The target was a DJ-1/PfpI domain-containing protein from Neognathae, possibly a single domain of it.

Target sequence: MTFISALHLIDCSFQGGFGVAKNLCSWAVDGKNCTVNEYVNSTLRAFHSAKKPIGLCCISPVLAAKVFPGCEVTVGQDKNIDGRFPDAETASAIAELGCKHICKDVSESHVDKANKIVTTCAFMCKAPLHEIFDGIGTMVEEVLKLA

Starting minibinder sequence: QRIATEEERKKVVKALLDLIFIALKQIIQADRDDKEGIKDVFEQEIDKFQEILDQIDFGDFRPRIERMIRLLQEVVDRIVEDD

Co-folded model of the target and the binder:
């Protein structure tokens, strides 16, 4: 059993949502046309081919969307409902890549059972801290179940 | 026991998330020679959070901190598990 940690969680919460994506891929500059860092790409592919679960939060689900066409991920909502999802256009970009964006609230996660990919929006949502951690907690729990 | 500030709530939760993701990364590096030593370091960190919970009143946030400590321990236990 192994995970891909969301190093992006640390950078997302303190440096802005797209700063971490910039270091791992060019999403902040190129959006859906970005290239994924080769180490990240090879690591994700190795986990997937070994049937190991992958957990991603904040902006990092776009990495799975780039590497695994047709996968299911969430970055929260696809509309900026009540100002809570200021980066909701990310969901549309994921859909344009040919992936399924699954709309979820901040306290939830989504499991792509076929690919063993678990995602949650975390700090992509403007929400109380406890709601964000509830969602991250579910992501960790689902990853542990798949292991 | 004093009441936690909002900044203390953020710091504790961030520190726990950082530890969970660091521990998950250690599982990825399964061929490390010192798995038991690594596990002991994480368990010492978990003990520090238990001491913080004894000293600071987190109110209704406490169950979420306790859940994250349990998740961290579960991840740490898997560092030494075999295939």
């Amino acid at each position: 059993m192994t995970f891909i940690s969301a190093l992006h969680l640390i950078d997302c919460s303190f440096q802005g949502g797209f700063g971490v994506a910039k270091n791992l891929c060019s999403w902040a500059v190129d959006g859906k046309n970005c290239t994924v860092n080769e180490y990240v790409n090879s690591t994700l592919r190795a986990f997937h081919s070994a049937k190991k679960p992958i957990g991603l939060c904040c902006i990092s689900p776009v990495l799975a969307a780039k590497v695994f066409p047709g996968c299911e991920v969430t970055v929260g909502q696809d509309k900026n409902i009540d100002g809570r999802f200021p980066d909701a256009e990310t969901a549309s970009a994921i859909a344009e890549l040919g992936c399924k964006h699954i709309c979820k609230d901040v306290s939830e996660s989504h499991v792509d059972k076929a690919n063993k990919i678990v995602t949650t929006c975390a700090f992509m949502c403007k929400a109380p801290l406890h709601e964000i951690f509830d969602g991250i907690g579910t992501m960790v729990e689902e990853v542990l179940k798949l292991a | 026991q004093r009441i936690a500030t909002e900044e203390e709530r953020k710091k504790v939760v961030k520190a726990l998330l950082d530890l969970i993701f660091i521990a998950l990364k250690q599982i990825i590096q399964a061929d490390r020679d010192d798995k038991e030593g690594i596990k002991d370091v994480f368990e010492q960190e978990i003990d520090k959070f238990q001491e913080i919970l004894d000293q600071i009143d987190f109110g209704d946030f406490r169950p979420r901190i306790e859940r994250m400590i349990r998740l961290l321990q579960e991840v740490v236990d898997r560092i030494v598990e075999d295939d």

Every structure and binding outcome described here was computed, and none was measured.

## Trial 1: V13F, L17K, R67V

Together, V13F, L17K and R67V were predicted to impair binding. In binder helix 1, V13 had packed against target L129 and F133, and L17 against F133 and I136. R67, in helix 3, had hydrogen-bonded to the target's D134 backbone and formed a salt bridge with E141. The variant could not be placed reliably. Crowding, a buried charge or lost polar bonds could each explain this. The starting design remained the template, the best design so far.

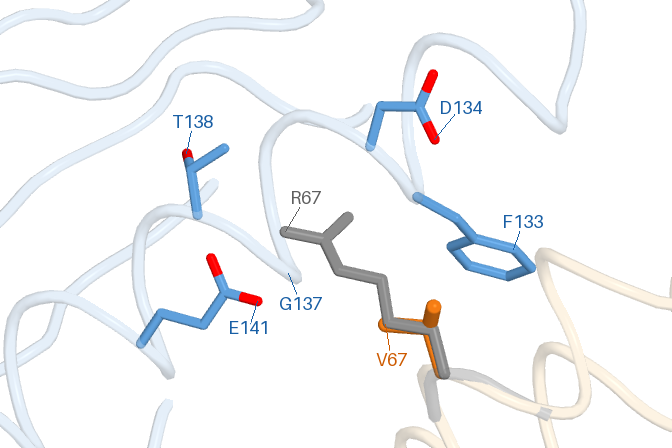
R67V laid onto the earlier pose, with the old side chain gray, the new one orange, and target residues including D134 and E141 blue. Dashes in these pictures mark polar contacts in a single prediction; some don't hold up in repeat predictions, and the text doesn't count them.

## Trial 2: Q29M

Q29M ranked better and entered the template. Neither side chain touched the target consistently from this helix 1 position, so the contacts did not explain the gain.

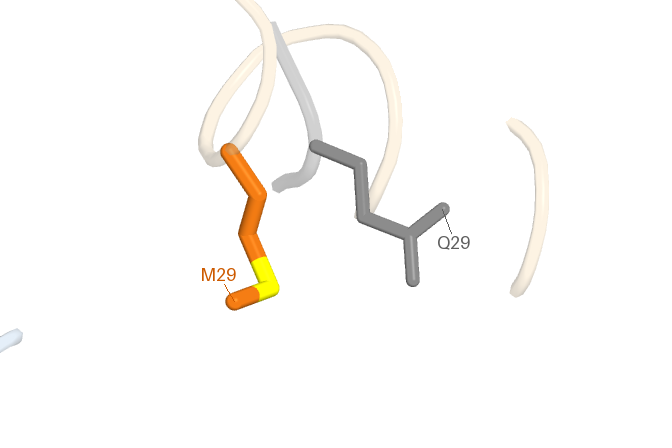
Q29M, with no target residue near enough to draw.

## Trial 3: K14Q

With K14Q, the design was less likely to bind, by the model. The helix 1 lysine had lain against target F14, whereas the variant, with a shorter, neutral side chain, had no dependable pose. The template kept lysine.

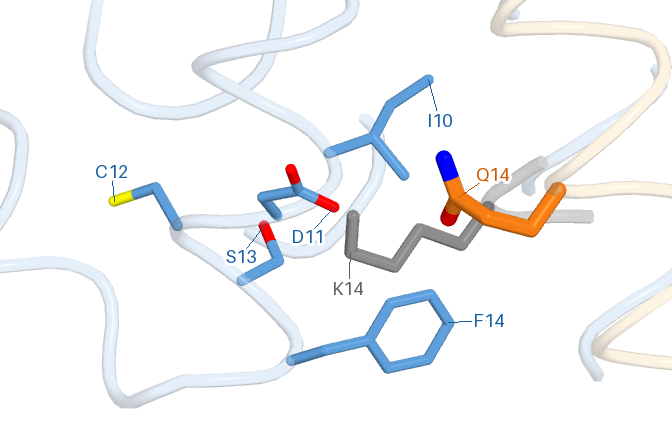
K14Q beside target residues I10 through F14.

## Trial 4: F21L, L24V, D83I

The combination of F21L, L24V and D83I ranked worse and was dropped. In helix 1, F21 had contacted target M139 and L24 had grazed L144, while the binder's terminal D83 had no lasting contact. Shrinking two neighboring hydrophobic residues may have underfilled the interface, but the variant's placement was too uncertain to tell.

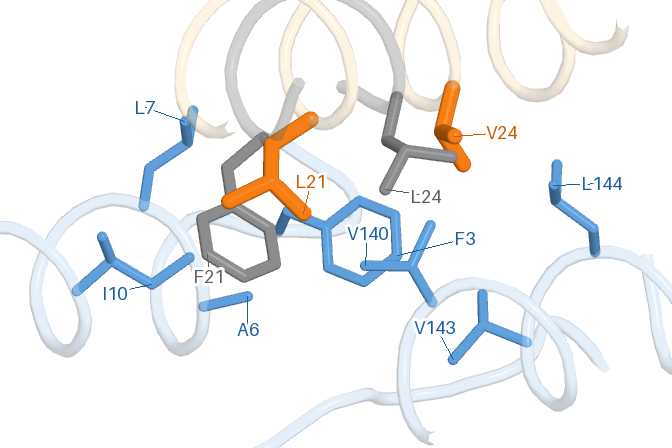
F21L and L24V near target L7, I10, V140 and L144.

## Trial 5: K25Q

K25Q was expected to reduce affinity and was not kept. The helix 1 lysine had made no consistent contact. Glutamine brushed target L7, but binder I20 lost its packing against V140, possibly a poor trade in this template.

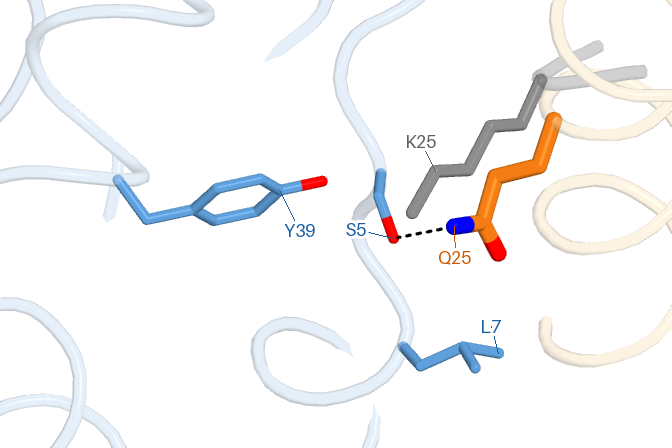
K25Q near target S5, L7 and Y39.

## Trial 6: L24D, V75P, D83E

L24D, V75P and D83E together ranked worse, leaving the template unchanged. D24 traded leucine's light touch on target L144 for packing and a backbone hydrogen bond with I4. P75 lost valine's contact with L144, and E83 stayed clear of the target. The binder shifted: K10 reached target L129, but I20, F21 and I28 lost contacts. Proline's tendency to disrupt helices and the new charge at position 24 were both plausible causes.

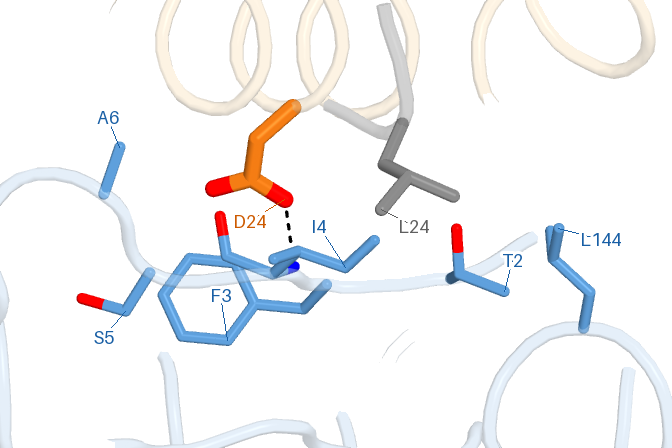
L24D near target residues T2 through A6 and L144.

## Trial 7: L17I, F21L, F61Y

L17I, F21L and F61Y were jointly predicted to improve binding, and all were adopted. I17 retained contact with target F133 and I136, while L21 met I10 instead of M139. In helix 3, Y61 kept only H130 of phenylalanine's partners L129, H130 and F133. As the pose moved, binder L16 gained target F133, R64 lost a hydrogen bond to the H130 backbone, and L71 left V140. The hydrophobic face may have seated better overall, though no edit could be credited alone. F21L had also appeared in trial 4, with different companions.

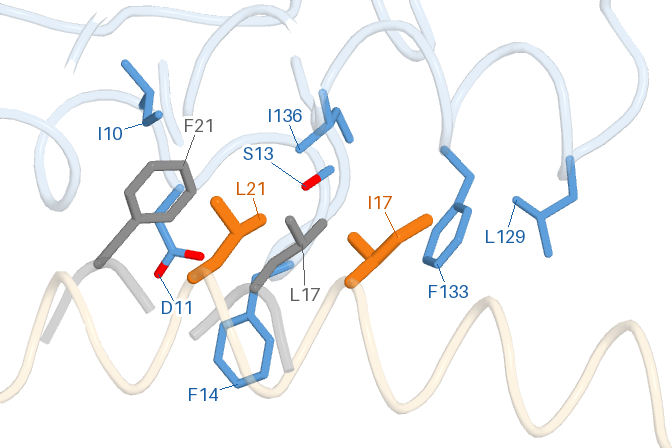
F21L and L17I near target I10, F14, F133 and I136.

## Trial 8: K14Q

On this template, K14Q ranked better and was carried forward. Both side chains only grazed target L129, although the pose shifted. In trial 3 the lysine had packed against target F14; without that contact, it may have become dispensable. The contacts did not show why glutamine helped.

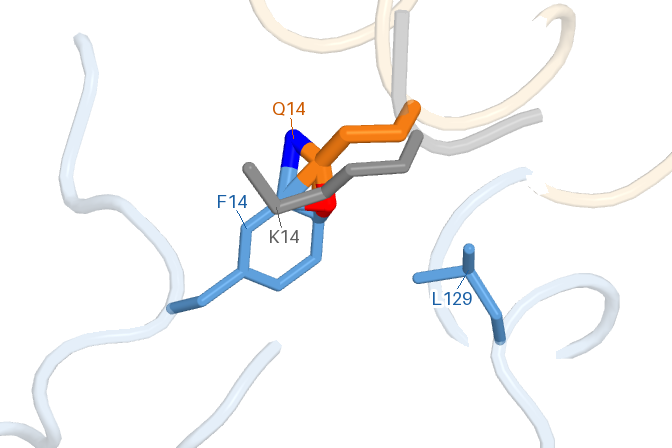
K14Q near target F14 and L129.

## Trial 9: R64N

R64N made the design far less likely to bind, by the model, and was rejected. From helix 3, arginine had packed against target H130, F133 and D134 and formed a salt bridge with D134. The variant had no reliable pose, probably because asparagine offered neither the reach nor the positive charge.

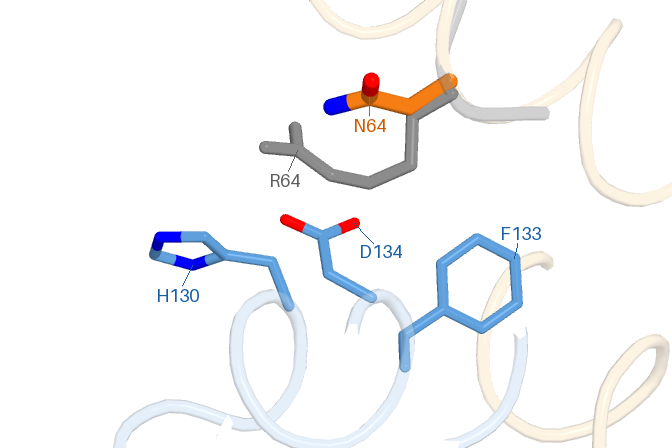
R64N laid onto the earlier pose, beside target H130, F133 and D134.

## Trial 10: Q14N, E74Q, R78A

The design carrying Q14N, E74Q and R78A ranked far worse and was discarded. N14 added a faint contact with target F123 to that with L129, and Q74 still packed against L144. A78 lost both arginine's packing against L144 and its hydrogen bond to that backbone, and the pose shifted. Losing this helix 3 anchor was the likeliest cause, though it was not tested alone.

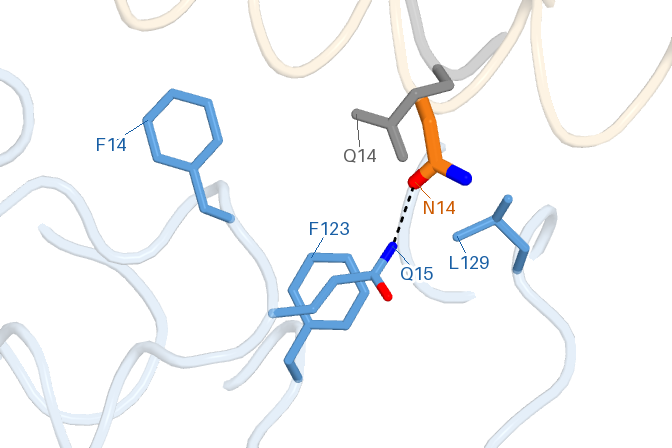
Q14N near target F14, Q15, F123 and L129.

## Trial 11: Q26L

Q26L was predicted to impair binding greatly, so the template kept glutamine. Neither residue contacted the target consistently from this spot in helix 1, leaving the drop unexplained by contacts.

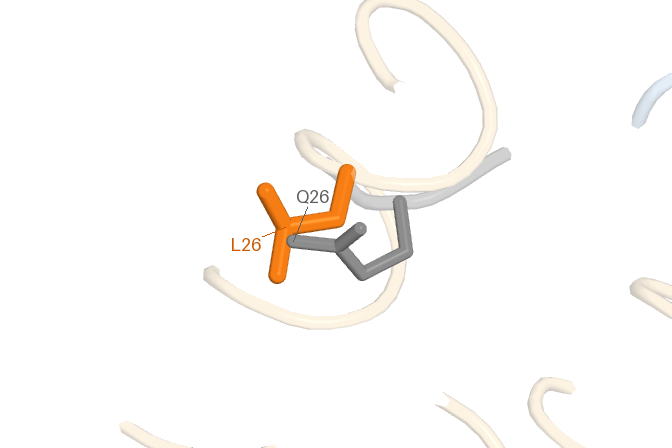
Q26L, with no target residue within drawing range.

## Trial 12: V13M, K25Q, I27F

V13M, K25Q and I27F were together expected to enhance affinity greatly, and the variant became the template. M13 added target H130 to valine's partners L129 and F133. Q25 touched H8 as well as L7, and F27 reached the terminal A147, where isoleucine had made no steady contact. In the shifted pose, binder I17 gained target F123, M68 gained G137, and R67 hydrogen-bonded to T138. Broader packing along helix 1 probably helped. K25Q alone had ranked worse in trial 5, so its share was uncertain.

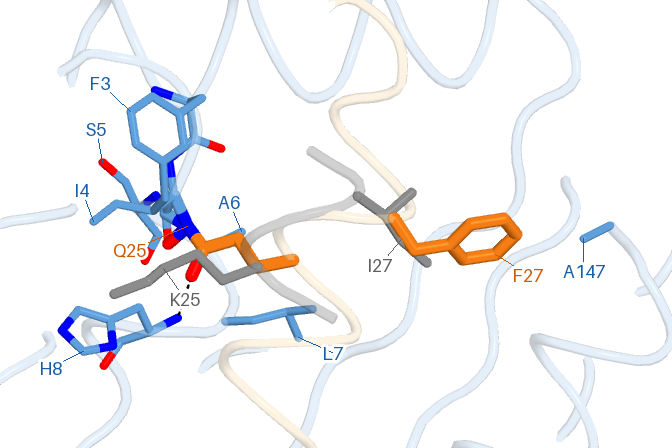
K25Q and I27F near target L7, H8 and A147.

## Trial 13: M13H

M13H left predicted binding about the same, and methionine stayed. Histidine packed against the same target residues, L129, H130 and F133, while binder R78 gained I4. The site apparently accepted a polar ring as well as a flexible hydrophobic chain.

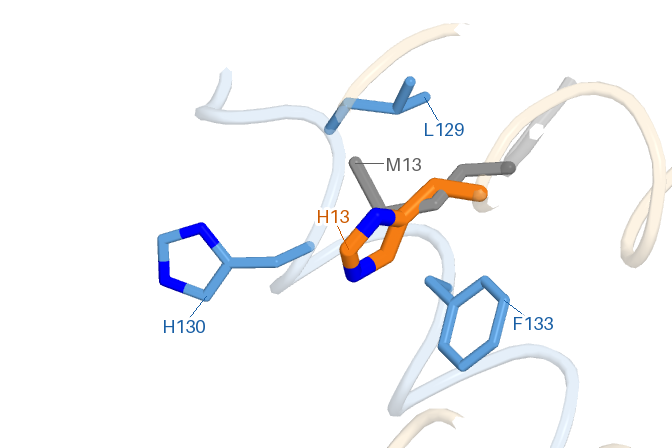
M13H against target L129, H130 and F133.

## Trial 14: V75M

V75M ranked about level with the template and was not adopted. Methionine kept valine's contact with target L144 and also reached V140, suggesting spare room here but little reward for filling it.

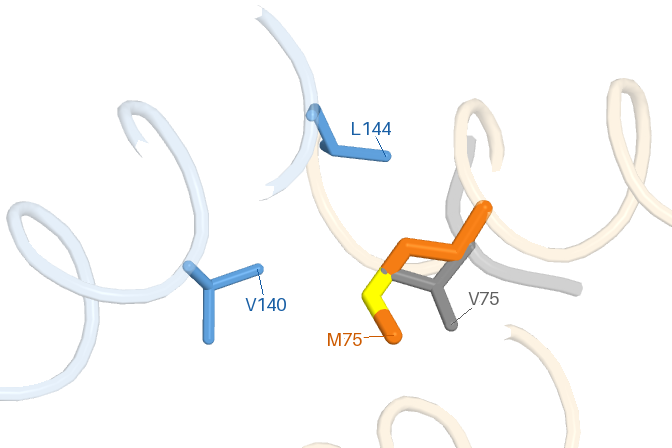
V75M beside target V140 and L144.

## Trial 15: I20L, V41Y, I65V

With I20L, V41Y and I65V, binding was less likely, by the model, and the template stood. Position 20 still packed against target V140, position 65 in helix 3 still grazed F133, and position 41 in helix 2 remained out of contact. Binder R64 gained packing against target D134, but R67 lost its hydrogen bond to that backbone. That loss or altered packing within the binder may have been responsible.

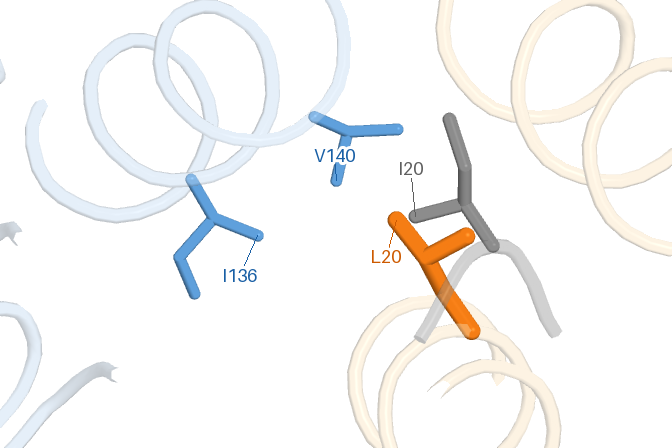
I20L near target I136 and V140.

## Trial 16: I20F, R32Q, M68K

I20F, R32Q and M68K ranked far worse as a set and were not kept. I20 had packed against target V140, M68 in helix 3 against F133 and G137, and the loop residue R32 had no stable contact. No trustworthy pose emerged. A bulky ring at 20 or a charge buried at 68 could have disrupted the hydrophobic center.

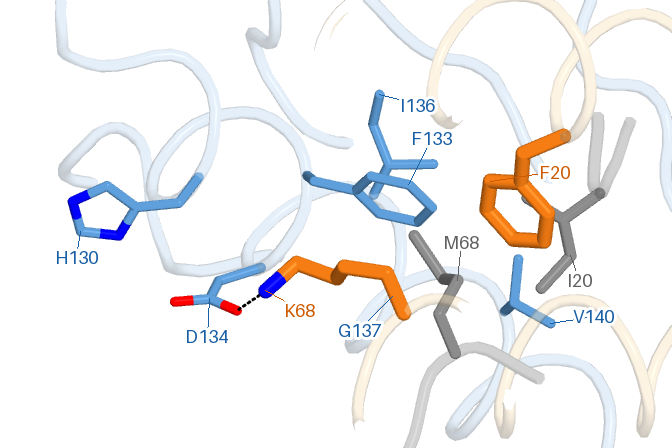
M68K and I20F near target F133, I136, G137 and V140.

## The best design and what the predictions favored

The trial 12 design was the overall best, ranking far better than the start, with a confidently predicted interface. It carried V13M, K14Q, L17I, F21L, K25Q, I27F, Q29M and F61Y.

Final sequence: QRIATEEERKKVMQALIDLILIALQQFIMADRDDKEGIKDVFEQEIDKFQEILDQIDFGDYRPRIERMIRLLQEVVDRIVEDD

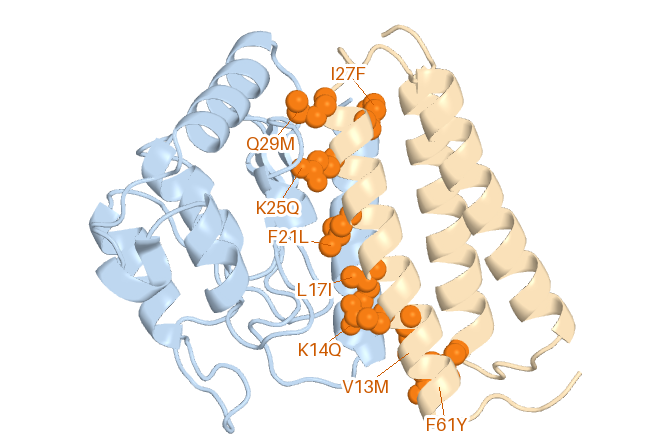
The final complex, with the target pale blue, the binder pale orange and the changed side chains as orange spheres.

The predictions favored a hydrophobic face, built from binder helices 1 and 3, against the target's helical stretch from L129 to L144. Binder M13, L16, I17 and M68 surrounded target F133, with histidine also tolerated at 13. Aliphatic I20, L21, L24, L71 and V75 covered target I136, G137, V140, V143 and L144. At the margins, binder Y61 met target H130, Q25 met L7 and H8, F27 met A147, and I28 and M29 met F47.

The model also favored long, positive side chains along helix 3: R64 for target D134, R67 for the D134 backbone, T138 and E141, and R78 for the L144 backbone. Only R64 was tested alone.

Designs ranked worse when they shortened these arginines, put charges at 17, 24 or 68, replaced I20 or placed proline at 75, though most such edits came in groups. Leucine at 26 was disfavored despite making no steady contact, and the predicted value of glutamine at 14 depended on the surrounding design.